Interviewer: Which two sequences do we start from?

Designer: The first is the target, the phosphocarrier protein HPr from Anaerolineaceae, and the second is the binder, a nanobody. Residues are numbered sequentially along each chain.

Target, HPr: MKELNIYLNNQSGLHARPAKNFVNFVKEYSSDIAVLHGGKKANGKSLISILTLGVESGSTIKIEITGEDEEAAFSSLKESIEKGLLGE

Starting nanobody: QVQLQESGGGLVQAGGSLRLSCAASGSTSSIKVTGWYRQAPGKEREFVAGILRNGVTDYADSVKGRFTISRDNAKNTVYLQMNSLKPEDTAVYYCAVDTRDSPKYYYFNDDSRNYWGQGTQVTVSS

Computed backbone of the complex, before any changes:
Amino acid sequence: MKELNIYLNNQSGLHARPAKNFVNFVKEYSSDIAVLHGGKKANGKSLISILTLGVESGSTIKIEITGEDEEAAFSSLKESIEKGLLGE
Amino acid sequence: QVQLQESGGGLVQAGGSLRLSCAASGSTSSIKVTGWYRQAPGKEREFVAGILRNGVTDYADSVKGRFTISRDNAKNTVYLQMNSLKPEDTAVYYCAVDTRDSPKYYYFNDDSRNYWGQGTQVTVSS
């Protein structure tokens, strides 16, 4: 299992467009993706699950990645977030 | 350049407490995040706790509710208060900081920090 503990300082947190971009990105990997915030756990490949989590800017989240391609998914997700996956 | 010096390690019985200190010197105004990490023999180094410049903190699940990270800006020192210690907390504890820009996000558990202390041993006996 790979983990990212990340503080979000983007404009919209994980609402609307950032949530859609995140879900579309992680769906390309076979690994299970979970997003944890405020004691809740969301399926990272489910847009409704992510939106229900209610992640705002200034939040800390944990992303758990588990599967055969977990190393590739972890590295690619981290790089993509750095390059603007979650927007401004 | 940032220099880090850890202190406060030692031998303690299970259930006891210790407070670790990480004193920073040099270009301390450039520090964006400070973290505590630990490495037990034969294991990979793992994240324990972190504090951002803006005061936001995060913890590894294994230490939540038992450990508290705090900062004294006047002394350029970050503390790790460790309560309810268990034998599995036995490790060398490292302080690390990152001075590089990350304008939209900060990773608490990034173990590629650019400045590290030398470590302090914590041993918890049963």
């Amino acid at each position: 299992m790979k983990e990212l503990n990340i503080y979000l300082n983007n404009q919209s947190g994980l609402h609307a467009r950032p949530a859609k971009n995140f879900v579309n990105f992680v769906k390309e990997y076979s690994s299970d993706i979970a997003v944890l915030h405020g004691g809740k756990k969301a399926n990272g490949k489910s847009l409704i699950s992510i939106l229900t989590l209610g992640v705002e800017s200034g939040s800390t989240i944990k992303i758990e990645i588990t599967g055969e391609d977990e190393e590739a998914a972890f590295s690619s997700l981290k790089e993509s977030i750095e390059k603007g996956l979650l927007g401004e | 350049q940032v220099q880090l010096q850890e202190s406060g390690g030692g031998l303690v019985q299970a259930g006891g407490s210790l407070r670790l200190s990480c004193a920073a010197s040099g270009s301390t105004s450039s520090i964006k995040v400070t973290g505590w990490y630990r490495q037990a023999p034969g294991k990979e180094r793992e994240f324990v706790a972190g504090i951002l410049r803006n005061g936001v903190t995060d913890y590894a699940d294994s230490v939540k509710g038992r450990f508290t990270i705090s900062r004294d800006n006047a002394k350029n020192t970050v503390y790790l208060q460790m309560n309810s210690l268990k034998p599995e907390d036995t490790a060398v504890y490292y302080c690390a900081v990152d001075t590089r820009d990350s304008p939209k996000y900060y990773y608490f558990n990034d173990d590629s920090r650019n400045y590290w202390g030398q470590g302090t041993q914590v041993t918890v006996s049963s």

Interviewer: Where does the nanobody sit, and how firm is that picture?

Designer: It lies along the edge of the target's first strand, E3 to L8, and reaches the loop residues N9 and N10, strand residues T60 and K62, and the helix carrying K78 and I81. Most contacts come from CDR3, residues 103 to 110, with CDR2 adding some around the target's Y7 and N5. Everything said here about structure or binding comes from computed predictions, not from measurements.

Interviewer: Take P103T, at the start of that CDR3 stretch. What happens?

Designer: Predicted binding is essentially unchanged, so the starting design stays the running best. P103 uses its backbone to hydrogen-bond the target's N9, and T103 does the same. Presumably the side chain matters little here because the backbone makes the contact.

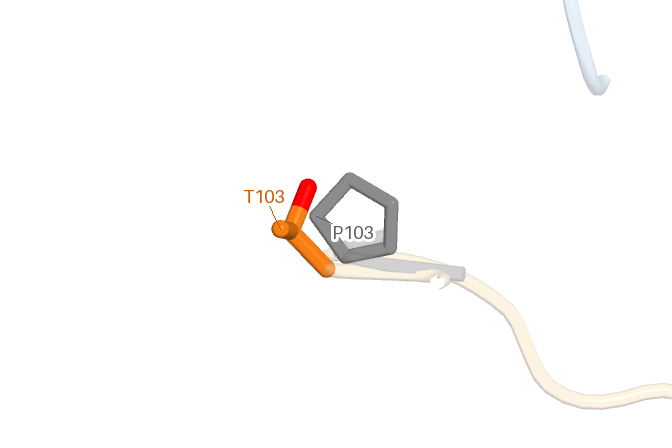
P103T in close-up, with the old side chain in gray and the new one in orange; no target residue, which would be blue, is close enough to be drawn. Dashes in these pictures mark polar contacts in a single prediction; only those that persist from model to model count as bonds in the text.

Interviewer: The next design pairs two CDR3 substitutions, F108D/D110W. How does it do?

Designer: Predicted binding is strongly reduced, and the running best stands. F108 pairs backbone to backbone with the target's N5 and lays its ring against N5 and T60, while D110 forms a salt bridge with K78. The pair gives up both the ring and the charge match, a likely reason for the loss. The model gives no reliable pose for the variant, and the two effects can't be separated.

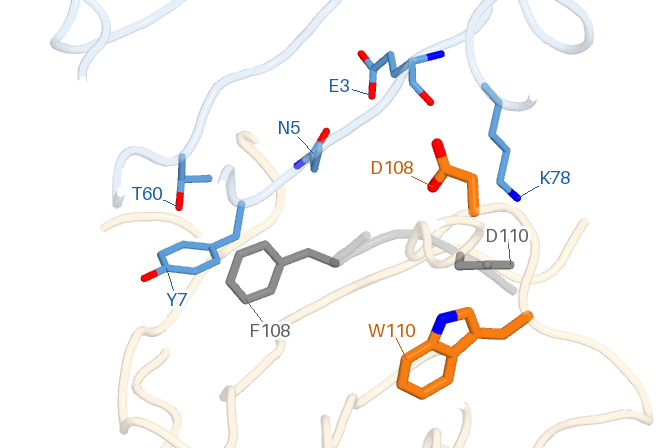
F108D/D110W laid onto the earlier design's pose, near target residues N5, T60 and K78.

Interviewer: And K104T/F108H?

Designer: This one is reduced too, though less drastically, and is not carried forward. In the running best, K104 pairs through its backbone with the target's N9 and N10, and its side chain packs against E88 and forms a salt bridge with it. Threonine has no charge to offer E88, which may contribute. F108 changes at the same time, and the variant's own contacts are too uncertain to read, so neither substitution can be blamed alone.

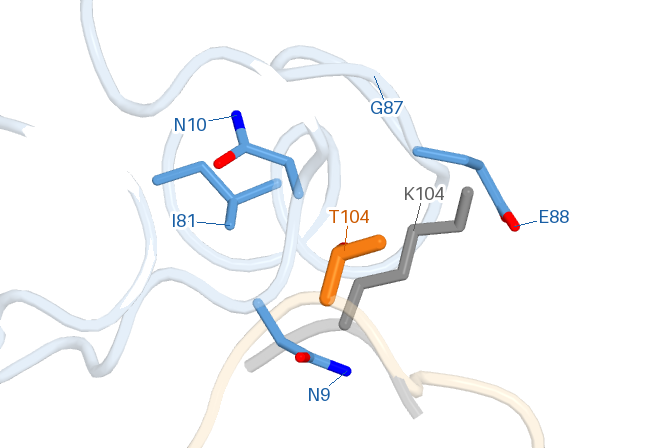
K104T in close-up, near target residues N9, N10 and E88.

Interviewer: What about Y105F/F108D?

Designer: A large predicted loss; the running best is kept. Y105 packs on the target's I6 and I81, and F108 covers N5 and T60. Phenylalanine keeps an aromatic ring at 105, whereas aspartate replaces the ring at 108 with a small charged group, so the second change looks the more disruptive. That is only an inference, since the pose is unresolved and the two were not tried separately.

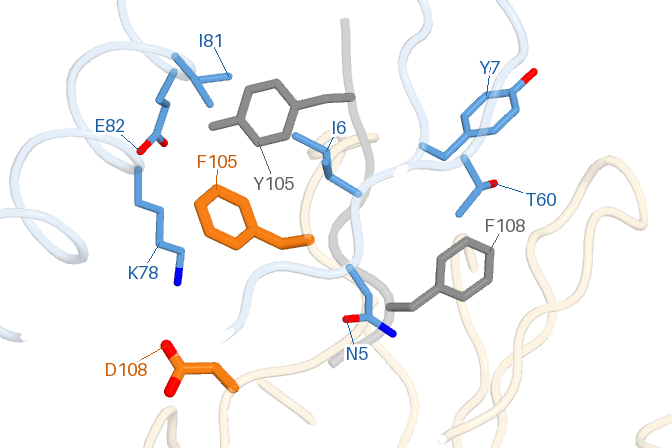
Y105F/F108D laid onto the earlier design's pose, near target residues N5, I6, T60 and I81.

Interviewer: Moving to CDR2, what does V56T do?

Designer: It leaves predicted binding about where it was, and the running best doesn't change. V56 packs on the target's Y7, and T56 still does. The two side chains are similar in size, which probably explains the tolerance.

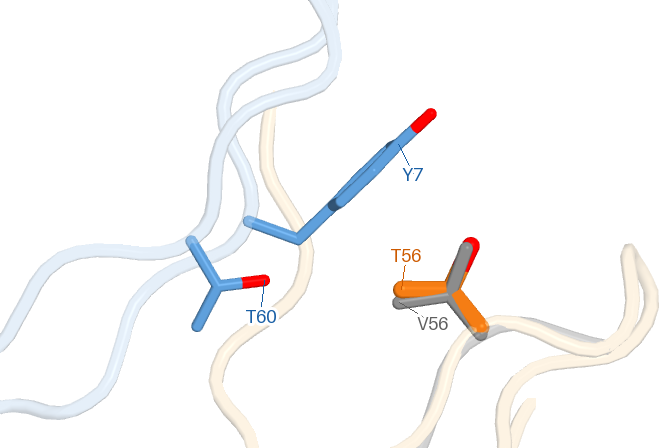
V56T in close-up, near target residues Y7 and T60.

Interviewer: Back in CDR3, how does N109D fare?

Designer: Much worse by prediction, so N109 stays. Its side chain hydrogen-bonds to the backbone of the target's E3 and N5 and packs on L4 and N5. Aspartate is almost the same size but negatively charged, and that charge may be unwelcome so near the acidic E3. No trustworthy set of new contacts emerges to test the idea.

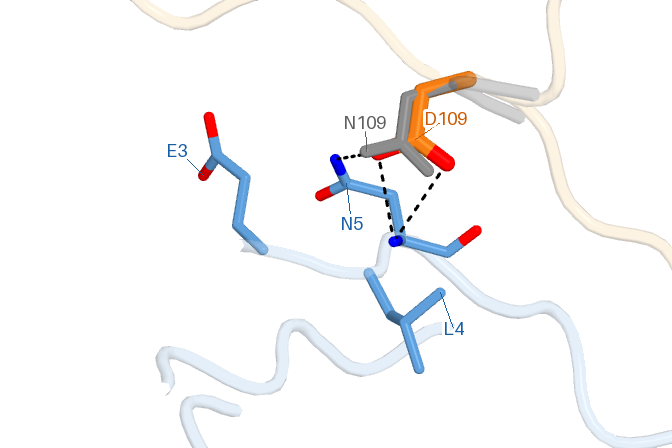
N109D in close-up, near target residues E3, L4 and N5.

Interviewer: Then K104Y/Y107P?

Designer: Predicted binding is reduced, and the running best holds. K104 has its backbone pairing with N9 and N10 and its salt bridge with E88. Y107 packs on the target's L4, I6 and K78, and its side chain hydrogen-bonds to the backbone of K78. Proline can supply neither an aromatic ring nor that hydrogen bond, a plausible part of the cost. With an unsettled pose and two substitutions, the shares remain unknown.

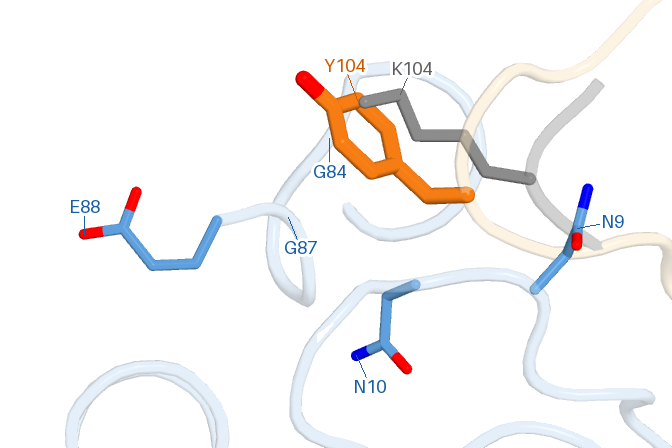
K104Y in close-up, near target residues N9, N10 and E88.

Interviewer: Y107D changes that second position alone. What is the result?

Designer: Predicted binding falls sharply, and Y107 is retained. The tyrosine had been covering L4, I6 and K78. A short, charged aspartate is probably a poor substitute beside the greasy L4 and I6, even with the positive K78 nearby. The prediction doesn't commit to a pose for the variant.

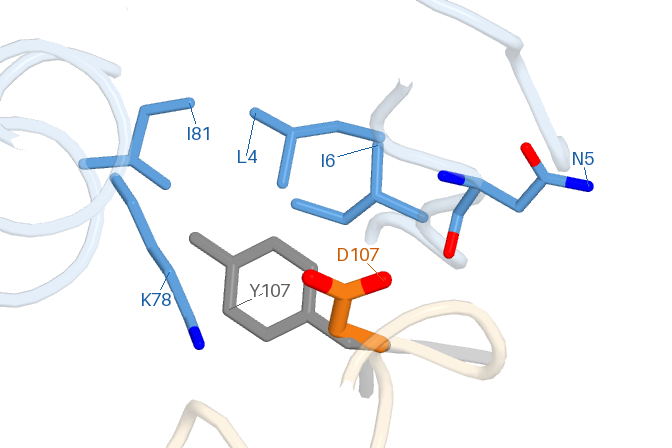
Y107D laid onto the earlier design's pose, near target residues L4, I6, K78 and I81.

Interviewer: How about Y106F/N109V?

Designer: Strongly reduced, and not carried forward. Y106 pairs backbone to backbone with the target's Y7 and packs on it; N109 makes the side-chain hydrogen bonds to the E3 and N5 backbones. Valine cannot make those bonds, which likely hurts. What F106 does by itself stays open, as the new interface is not reliably placed.

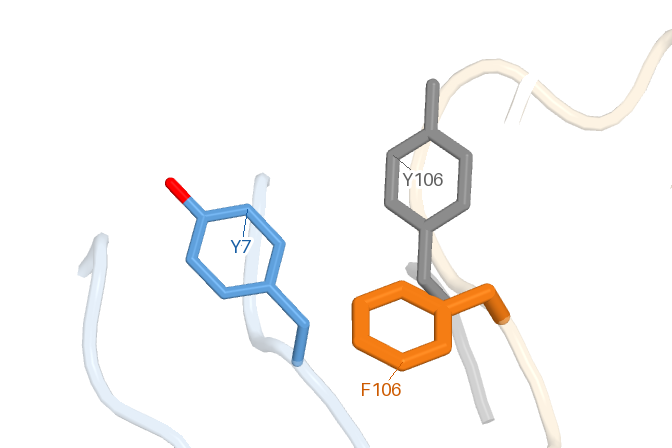
Y106F in close-up, near target residue Y7.

Interviewer: And Y107N?

Designer: Again a large predicted drop, leaving the running best in place. Asparagine is uncharged but still small and polar, so it likely cannot replace the ring's packing on the target's L4, I6 and K78. Its actual contacts can't be stated with confidence.

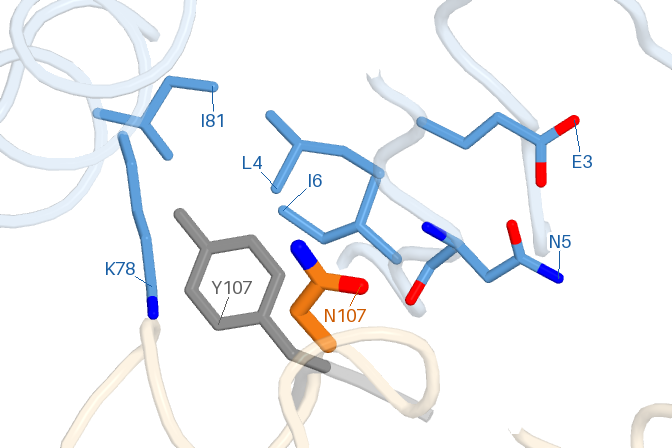
Y107N laid onto the earlier design's pose, near target residues L4, I6, K78 and I81.

Interviewer: Y107F keeps the ring but drops the hydroxyl. Does that matter?

Designer: Predicted binding is improved, and Y107F becomes the running best. The hydrogen bond to the K78 backbone disappears, but F107 still packs on L4, I6 and K78 and now also reaches the target's I81 and E82. The gain plausibly comes from a fully nonpolar ring suiting this largely greasy pocket. There are small costs elsewhere: Y105 no longer packs on I6, and the binder's D61 comes near the like-charged E64.

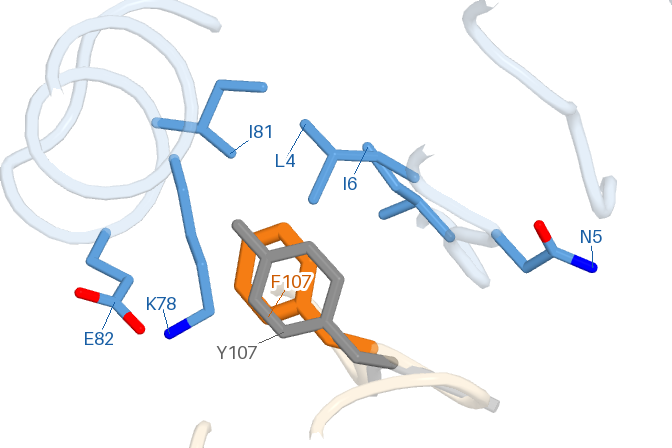
Y107F in close-up, near target residues L4, I6, K78, I81 and E82.

Interviewer: On that background, what does Y106I do?

Designer: It improves predicted binding again and is carried forward alongside F107. Yet the listed contacts are identical: both residues pair through the backbone with the target's Y7 and pack on it. The contacts therefore don't explain the gain.

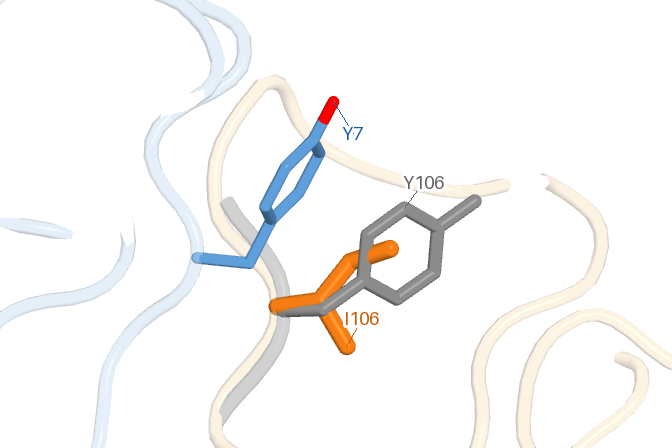
Y106I in close-up, near target residue Y7.

Interviewer: Next is V56M/N109S, one substitution in each loop.

Designer: Predicted binding is greatly reduced, and the running best remains. V56 packs on Y7, while N109 bonds to the E3 and N5 backbones and packs on L4 and N5. Serine is polar but shorter than asparagine, so it may not span the same contacts. Methionine's part is unknown, because the pair has no dependable pose.

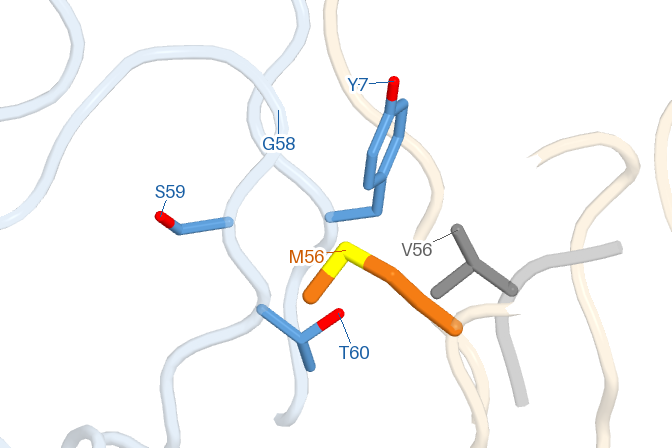
V56M in close-up, near target residues Y7 and T60.

Interviewer: N109P?

Designer: Far weaker binding is predicted, so the asparagine stays. Proline has no polar side-chain group to replace the hydrogen bonds to the backbones of the target's E3 and N5, a likely reason for the loss. Where the altered loop would settle is unclear.

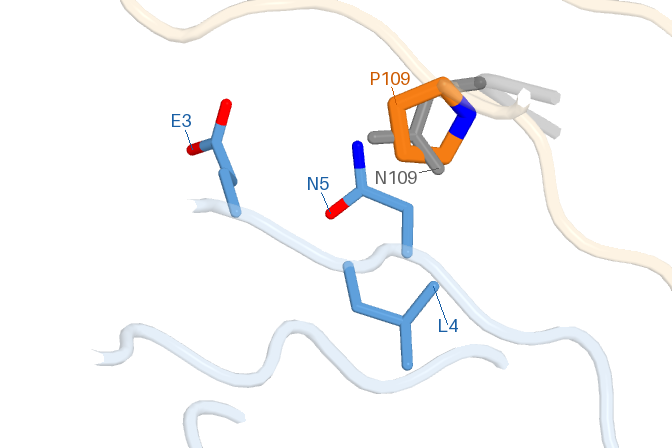
N109P in close-up, near target residues E3, L4 and N5.

Interviewer: Now D58N/K104D, which spans CDR2 and CDR3.

Designer: Here predicted binding is greatly improved, and both substitutions join the running best. N58 keeps the hydrogen bond to the target's N5 that D58 made, and adds packing on it. D104 still pairs by backbone with N9 and packs on N10, but loses the pairing with N10 and the packing on E88. Removing a lysine contact with E88 would not obviously help, so the better fit at N5 may matter more. The pair was never split, so neither gets the credit.

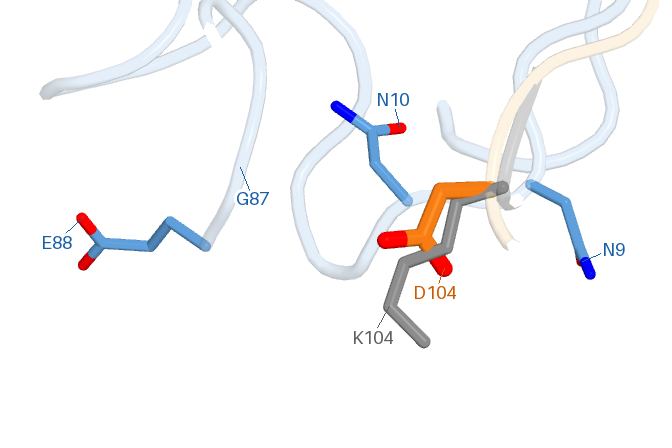
K104D in close-up, near target residues N9, N10 and E88.

Interviewer: With those in place, what does N109F do?

Designer: It strongly reduces predicted binding and is dropped. This time the contacts can be read: F109 pairs by backbone with N5 and packs on the target's N5, Y7 and T60, but the side-chain bonds to E3 and N5 are gone. The whole pose shifts, and the CDR2 residues N54 and N58 lose their hydrogen bonds to Y7 and N5. The bulky ring probably doesn't fit where asparagine sat.

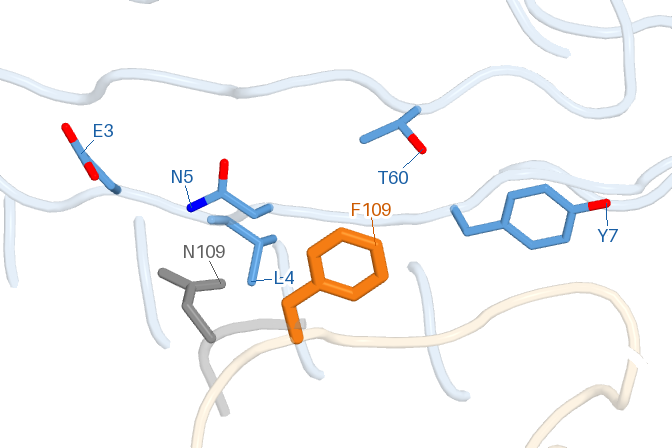
N109F in close-up, near target residues E3, L4, N5, Y7 and T60.

Interviewer: And F107D?

Designer: Predicted binding is strongly reduced, so F107 stays. D107 gains a salt bridge with the target's K78 and still packs on I6, but contact with L4, I81 and E82 is lost. N58 and N109 also lose some of their contacts. One salt bridge apparently doesn't repay the lost aromatic packing.

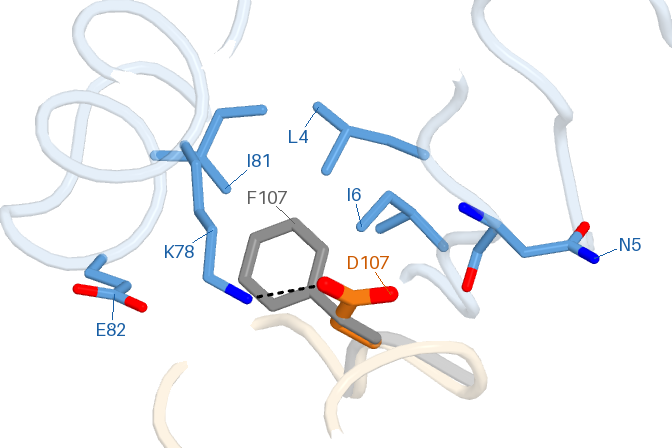
F107D in close-up, near target residues L4, I6, K78, I81 and E82.

Interviewer: So which design ends up ahead?

Designer: The one combining D58N, K104D, Y106I and Y107F, with predicted binding greatly improved over the starting design.

Final nanobody: QVQLQESGGGLVQAGGSLRLSCAASGSTSSIKVTGWYRQAPGKEREFVAGILRNGVTNYADSVKGRFTISRDNAKNTVYLQMNSLKPEDTAVYYCAVDTRDSPDYIFFNDDSRNYWGQGTQVTVSS

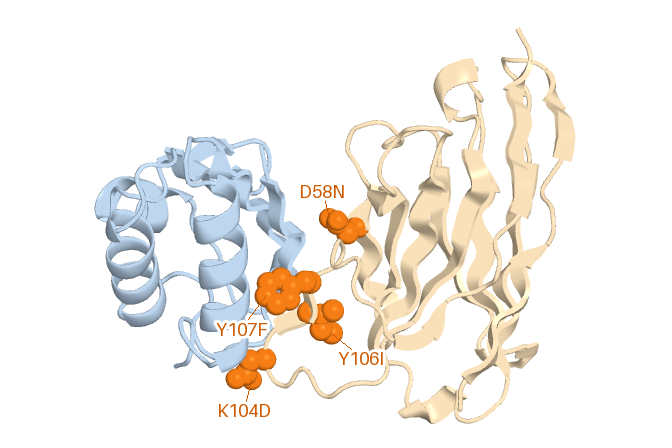
The whole final complex, with the target in pale blue, the binder in pale orange and the side chains that differ from the start as orange spheres.

Interviewer: What, then, does this target want from a binder?

Designer: The predictions favor a CDR3 that runs along the target's first strand, with two positions most clearly defined. At 107, they favor a nonpolar aromatic ring over L4, I6, K78 and I81: phenylalanine beats tyrosine, while aspartate and asparagine each do badly alone. At 109, they favor asparagine, whose side chain bonds to the backbones of E3 and N5; aspartate, proline and phenylalanine all fail there singly.

Isoleucine is favored over tyrosine at 106, facing Y7, for reasons the contacts don't show. Asparagine at 58 and aspartate at 104 are favored as a pair. Threonine or tyrosine at 104 appeared only in weaker pairs, so their own effects are uncertain.

It also looks prudent to keep the ring at 108 against N5 and T60, and the acid at 110 facing K78, though both were changed only in combinations. Positions 56 and 103 are more forgiving: threonine is tolerated at each. The main things to avoid are small polar or charged groups in the greasy patch at 107, and any replacement at 109 that gives up asparagine's bonds to the strand.